# An antibody Fv against a cyanobacterial DUF4351 protein

A tryptophan on a helix near the N-terminus is the bulkiest landmark of this site, which continues across a second helical stretch to a short acidic loop. The target is a DUF4351 domain-containing protein from Cyanophyceae, possibly just one domain of it.

Target: MNLSQAYLEWEQQTELRGVEIGKEQERREIVENLLLARFGELDSQLAAIIPPILNLPATEYASLLLQFSSWSCEELLARFE

Starting Fv: VH: QVQLVQSGAEVKKPGSSVKVSCKASGGTFSSQFISWVRQAPGQGLEWMGWILTFFSITNYAQKFQGRVIITADESSNTAYMELNSLKSEDTAVYYCAKNIKPSATEDIYTYGLVPYIWGQGTMVTVSS VL: DIVLTQTPLSLPVSLGDQASISCRSSQSVVHSSGNTYFHWYLQKPGQSPKLLIYKVSNLESGVPDRFSGSGSGTDFTLKISRVEAEDLGVYFCSQKNPKGQITFGAGTKLELK

HC and LC mark the binder's heavy and light chains, each numbered sequentially rather than by an antibody scheme. The structures are computed, not measured, and every verdict on binding is a prediction drawn from a modeled interface. Each step is compared with the running best, initially the starting Fv.

## The heavy-chain loops

What happens with HC Y111N/L113I in CDR-H3? Predicted affinity is essentially unchanged, and the starting design stays. HC Y111 rests against target L42, whereas asparagine finds no lasting partner, and either side chain at HC 113 only grazes target L36. The tyrosine's contact appears dispensable here.

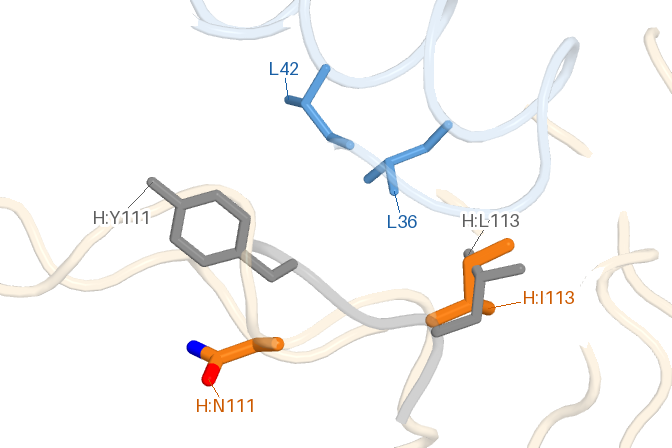
HC Y111N/L113I near target L36 and L42, with old side chains gray, new ones orange and target residues blue. Only one of the repeated predictions is pictured each time, with dashes for its possible hydrogen bonds; only those that persist from model to model count as bonds in the text.

How does HC F54K/F55W fare in CDR-H2? It is predicted to bind far worse. HC F54 lies against target A6 and W10, and HC F55 against target L3, Y7, I30 and L34. The variant cannot be placed reliably, so its contacts are unknown. A charge or a larger ring could each disrupt this hydrophobic patch.

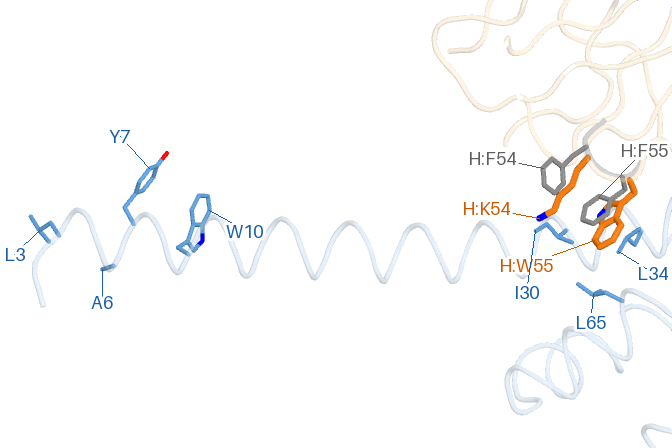
HC F54K/F55W with target L3, A6, Y7, W10, I30 and L34.

What does HC F29I do in CDR-H1? Predicted binding stays about level, and it is not kept. Neither side chain holds the target. Nearby, HC I57 picks up target A37 while HC F55 loses target L3.

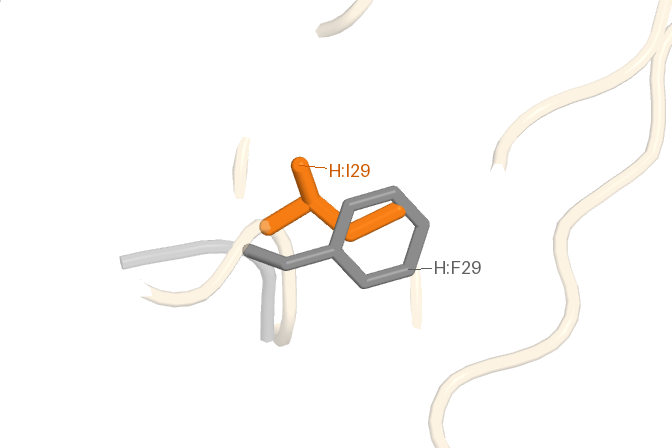
HC F29I, with no target residue close enough to draw.

And HC S31P/L52I, in CDR-H1 and CDR-H2? The pair is predicted to destabilize the complex greatly, and no dependable pose emerges. HC S31 touches target I30 and hydrogen-bonds through its backbone to target N33, while HC L52 lies on target N33 and L34. Proline restricts the backbone and isoleucine branches closer to it, so either might spoil the fit.

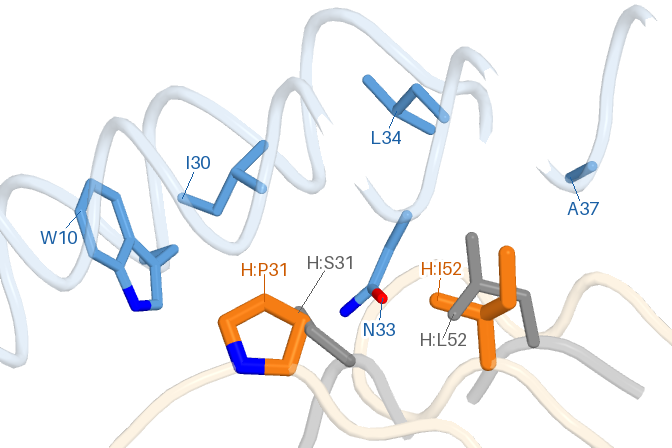
HC S31P/L52I beside target I30, N33 and L34.

## Around target W10, N33 and E41

What follows from HC S30K/P102S, in CDR-H1 and CDR-H3? Predicted affinity rises, and this becomes the running best. HC S30 merely brushes target W10, but the longer lysine reaches a hydrogen bond with target Q13. HC 102 gives up its contact with target E29. The gain cannot be assigned to either substitution alone.

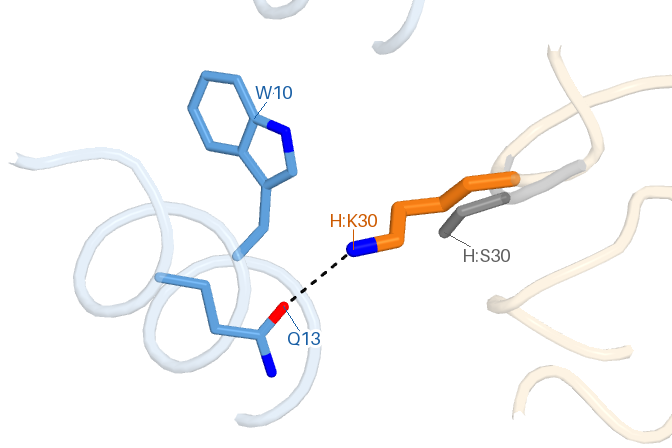
HC S30K with target W10 and Q13.

How about HC S102G in CDR-H3 with LC K96G in CDR-L3? Predicted binding is much weaker. HC 102 has no steady contact either way, but LC 96 loses its hydrogen bond to the backbone of target G40. Although LC H31 gains contact with target E41, the lost bond or the flexibility of the new glycines may outweigh it.

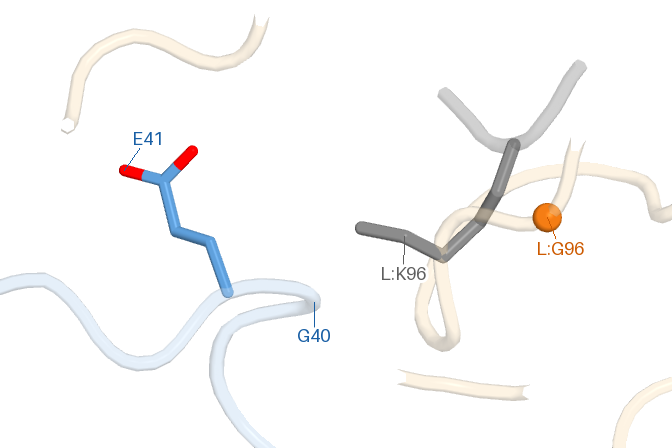
LC K96G near target G40 and E41.

What does HC S31N do alone in CDR-H1? It is predicted to stabilize the complex and is carried forward. Asparagine keeps serine's backbone hydrogen bond to target N33, adds side-chain bonds to N33 and the backbone of target E29, and nestles against target W10 and I30. Its amide can both donate and accept hydrogen bonds, which probably suits this polar spot.

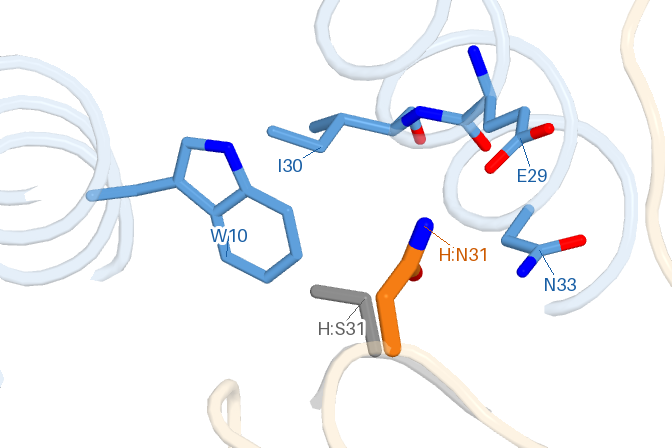
HC S31N among target W10, E29, I30 and N33.

Where does HC K30S/A104S, in CDR-H1 and CDR-H3, lead? Predicted affinity holds steady, so the running best stands. Serine at HC 30 still touches target W10, shedding both the bond to target Q13 and an unfavorable closeness to positive target R17. These may cancel. HC 104 loses faint contacts with target R28 and E29, and HC I108 gains target E32.

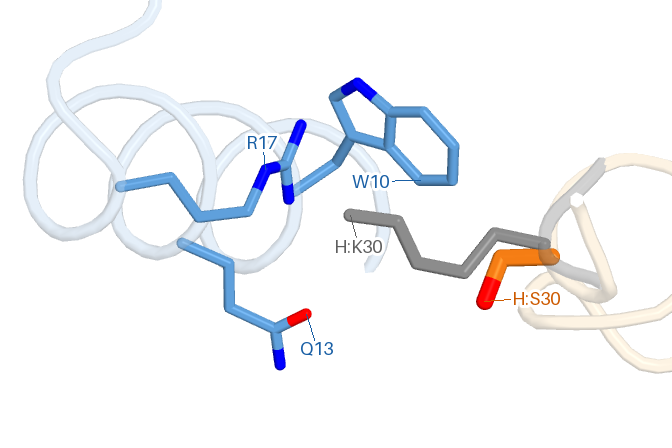
HC K30S with target W10, Q13 and R17.

And HC K30D with LC Y37L in CDR-L1? The pair is computed to be unfavorable. Aspartate leaves target W10 and only skims target Q13. Leucine lacks the hydroxyl with which LC Y37 bonds to target E41, and loses the ring's close fit too. Either loss could matter, despite a new bond from LC H31 to that glutamate.

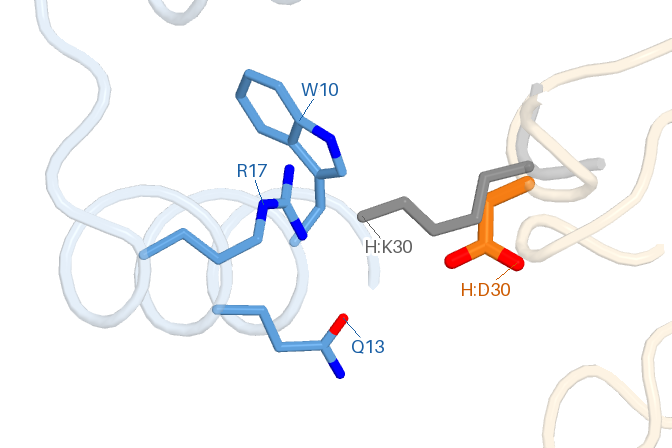
HC K30D near target W10, Q13 and R17.

## The target's G40–D43 loop and its flanks

What comes of HC G112E in CDR-H3? It is computed to be neutral and is not kept. Glycine scarcely reaches target L36, and glutamate makes no steady contact, so the charge presumably stays clear of the acidic site.

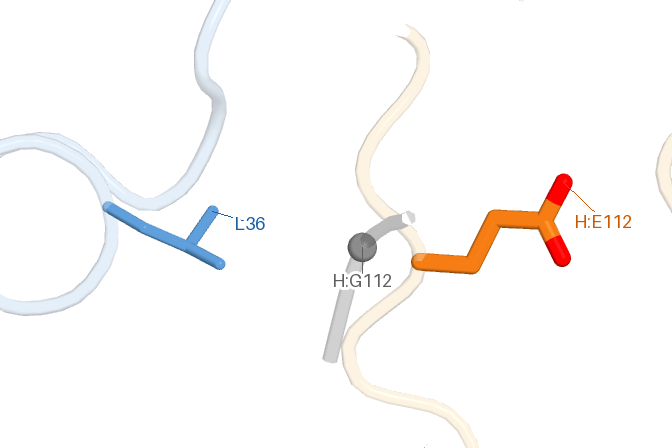
HC G112E near target L36.

How does HC T110I in CDR-H3 fare with LC H31F in CDR-L1? This design is predicted to bind better and becomes the running best. LC H31 lies on target E41, while phenylalanine covers target G40 as well, and HC L113 also settles against G40. Glycine leaves its backbone exposed, plausibly welcoming a flat ring. HC 110 makes no lasting contact either way, but could contribute indirectly.

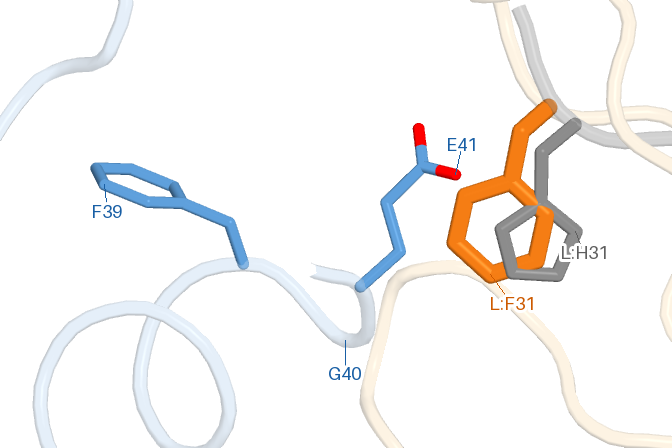
LC H31F with target F39, G40 and E41.

What about HC I57R/T105N, in CDR-H2 and CDR-H3? Predicted affinity falls sharply. HC I57 leans on target F68, whereas arginine only brushes target S69, suggesting that a long, charged side chain suits this spot poorly. HC 105 loses faint contacts with target R28 and E32. HC Y109 also leaves target A47, and HC L113 leaves target G40.

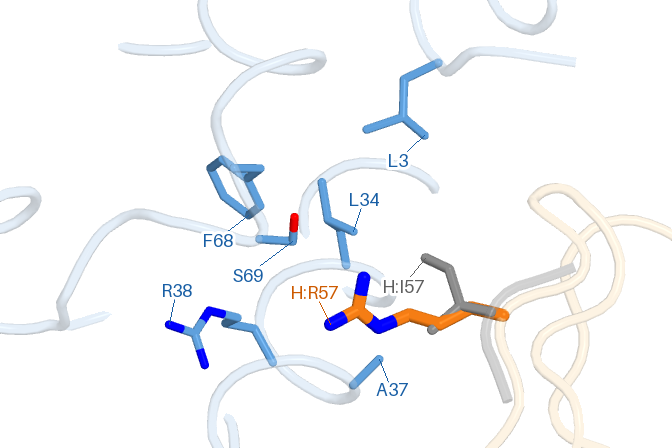
HC I57R with target L34, A37, F68 and S69.

What happens with HC S103P in CDR-H3 and LC N35H in CDR-L1? Predicted binding is weaker. LC N35 hydrogen-bonds to target E41, which histidine hardly reaches, and proline drops a faint contact with target E29. HC L113 and LC F31 both lose target G40, and a new salt bridge from HC K101 to target E32 apparently does not compensate.

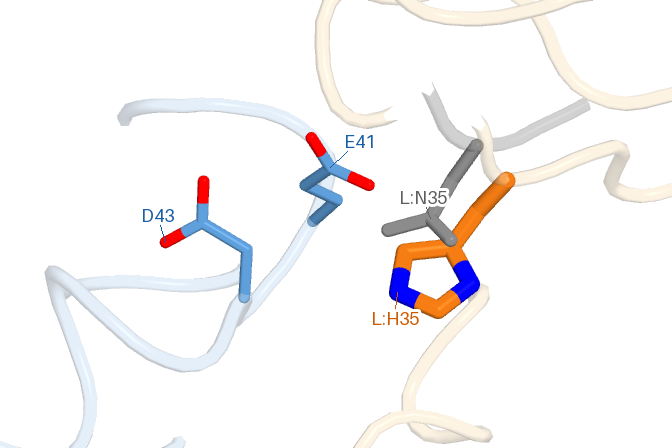
LC N35H beside target E41 and D43.

And LC G100R in CDR-L3? It is predicted to bind about equally well, so glycine stays. Where glycine only grazes target G40, arginine lies along target F39 and G40 and bonds to the backbone of target A37. The contacts do not explain why nothing is gained.

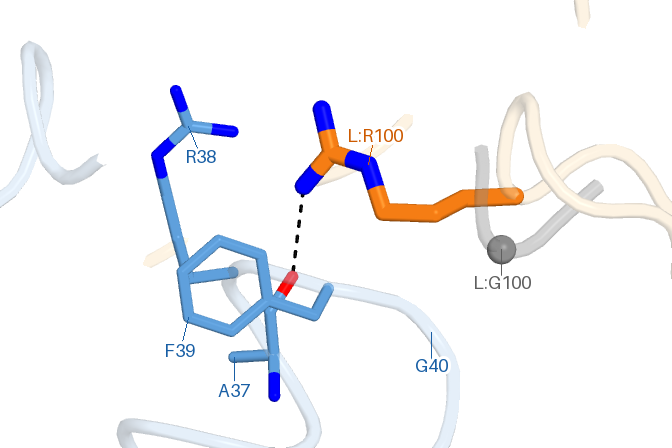
LC G100R with target A37, F39 and G40.

What does LC N35F do alone in CDR-L1? It is computed to be unfavorable. Phenylalanine cannot donate the hydrogen bond to target E41 and finds no other partner. CDR-H3 contacts shift too: HC I108 and Y109 lose target L42 and HC L113 loses target G40, while HC K101 and Y111 gain contacts. Together with the histidine variant, this suggests that a compact donor fits best.

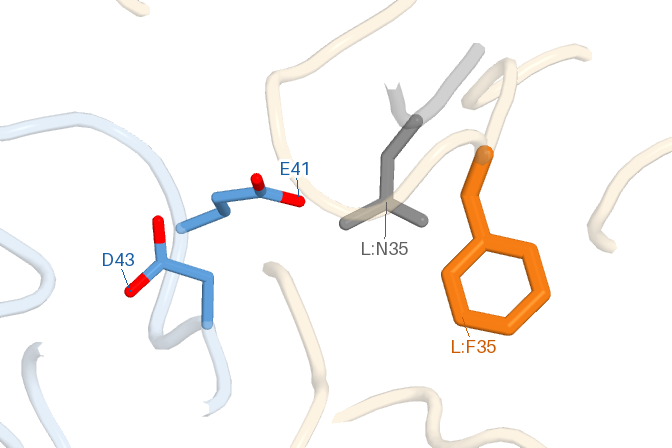
LC N35F beside target E41 and D43.

## The helix face around target A37

How does HC F33W/L113I, in CDR-H1 and CDR-H3, turn out? It is predicted to bind worse. Tryptophan keeps phenylalanine's contacts with target N33, L36 and A37, even adding a hydrogen bond to N33. Isoleucine keeps target L36 but loses target G40. HC L113I was tolerated earlier, before that contact existed, so either its loss or the bulkier ring may be responsible.

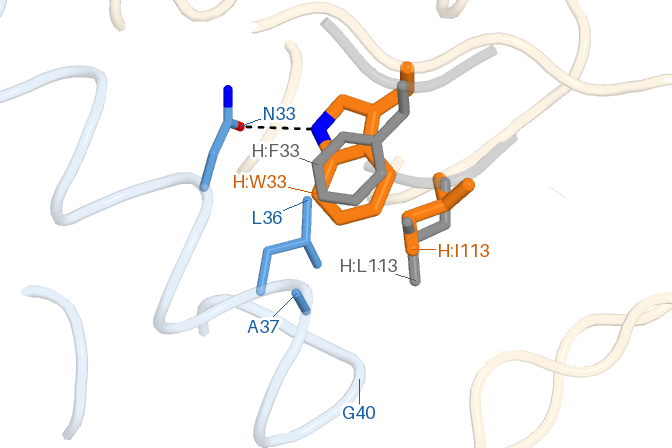
HC F33W/L113I with target N33, L36, A37 and G40.

And HC F33M by itself? Predicted affinity drops steeply. Methionine still touches target L36 and A37 but lets go of target N33, and HC L113 again loses target G40. A flexible chain seems a poor substitute for a rigid ring spanning this helix face.

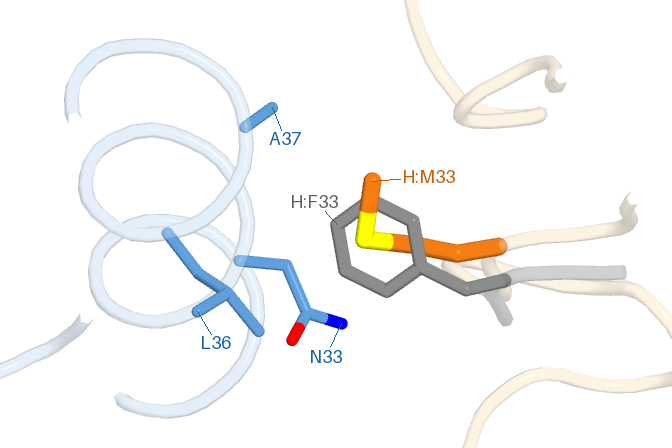
HC F33M against target N33, L36 and A37.

What results from HC I57S in CDR-H2 with LC N35L in CDR-L1? The pair is predicted to destabilize the complex severely. Serine loses isoleucine's contact with target F68, and leucine cannot hydrogen-bond to target E41. HC L113 slips off target G40, and new bonds from LC S32 to target E41 and D43 do not rescue the design. Both substituted positions may contribute.

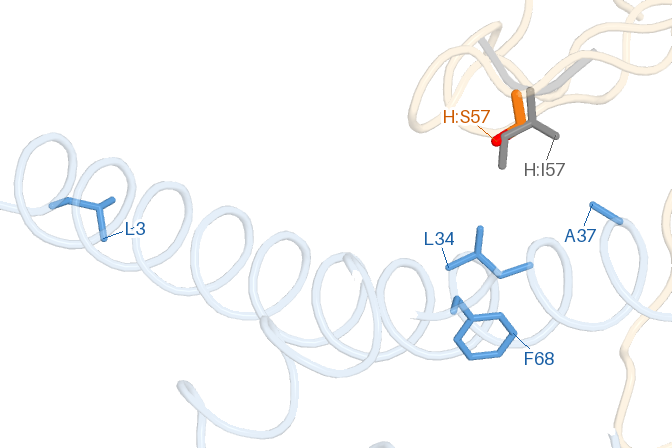
HC I57S near target L3, L34, A37 and F68.

## What this target wants

The overall best carries HC S30K/S31N/P102S/T110I and LC H31F. It is predicted to bind far better than the start, with a confidently modeled interface.

Final Fv: VH: QVQLVQSGAEVKKPGSSVKVSCKASGGTFKNQFISWVRQAPGQGLEWMGWILTFFSITNYAQKFQGRVIITADESSNTAYMELNSLKSEDTAVYYCAKNIKSSATEDIYIYGLVPYIWGQGTMVTVSS VL: DIVLTQTPLSLPVSLGDQASISCRSSQSVVFSSGNTYFHWYLQKPGQSPKLLIYKVSNLESGVPDRFSGSGSGTDFTLKISRVEAEDLGVYFCSQKNPKGQITFGAGTKLELK

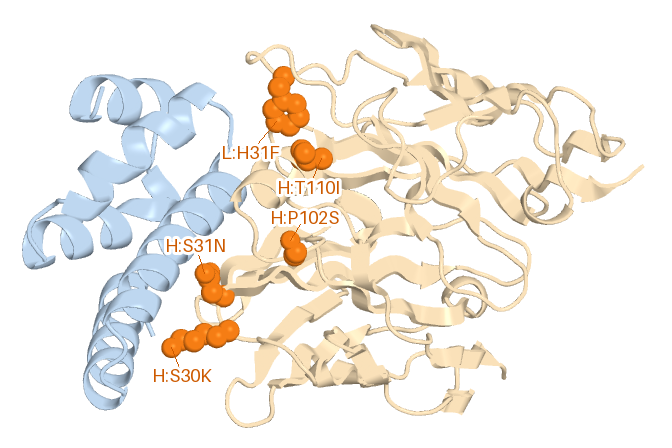
The final complex, with the target pale blue, the binder pale orange and side chains that differ from the start as orange spheres.

On the helices, the predictions favor asparagine at HC 31, bonded to target E29 and N33, and phenylalanine at HC 33, spanning target N33, L36 and A37. Single substitutions support both. Paired substitutions suggest keeping HC F54 and F55 on the hydrophobic patch around target A6, W10 and I30, and HC I57 against target F68.

At the loop, the predictions favor hydrogen-bond donors for target E41, most clearly LC N35, alongside LC S33 and Y37. Target G40 appears best served by LC K96 bonding to its backbone, with LC F31 and HC L113 covering it.

The predictions argue against replacing those donors with nonpolar side chains, putting charged or small polar residues on the hydrophobic patches, or swapping the HC 33 ring for a flexible chain. Extra contacts alone, as at LC 100, need not raise predicted affinity.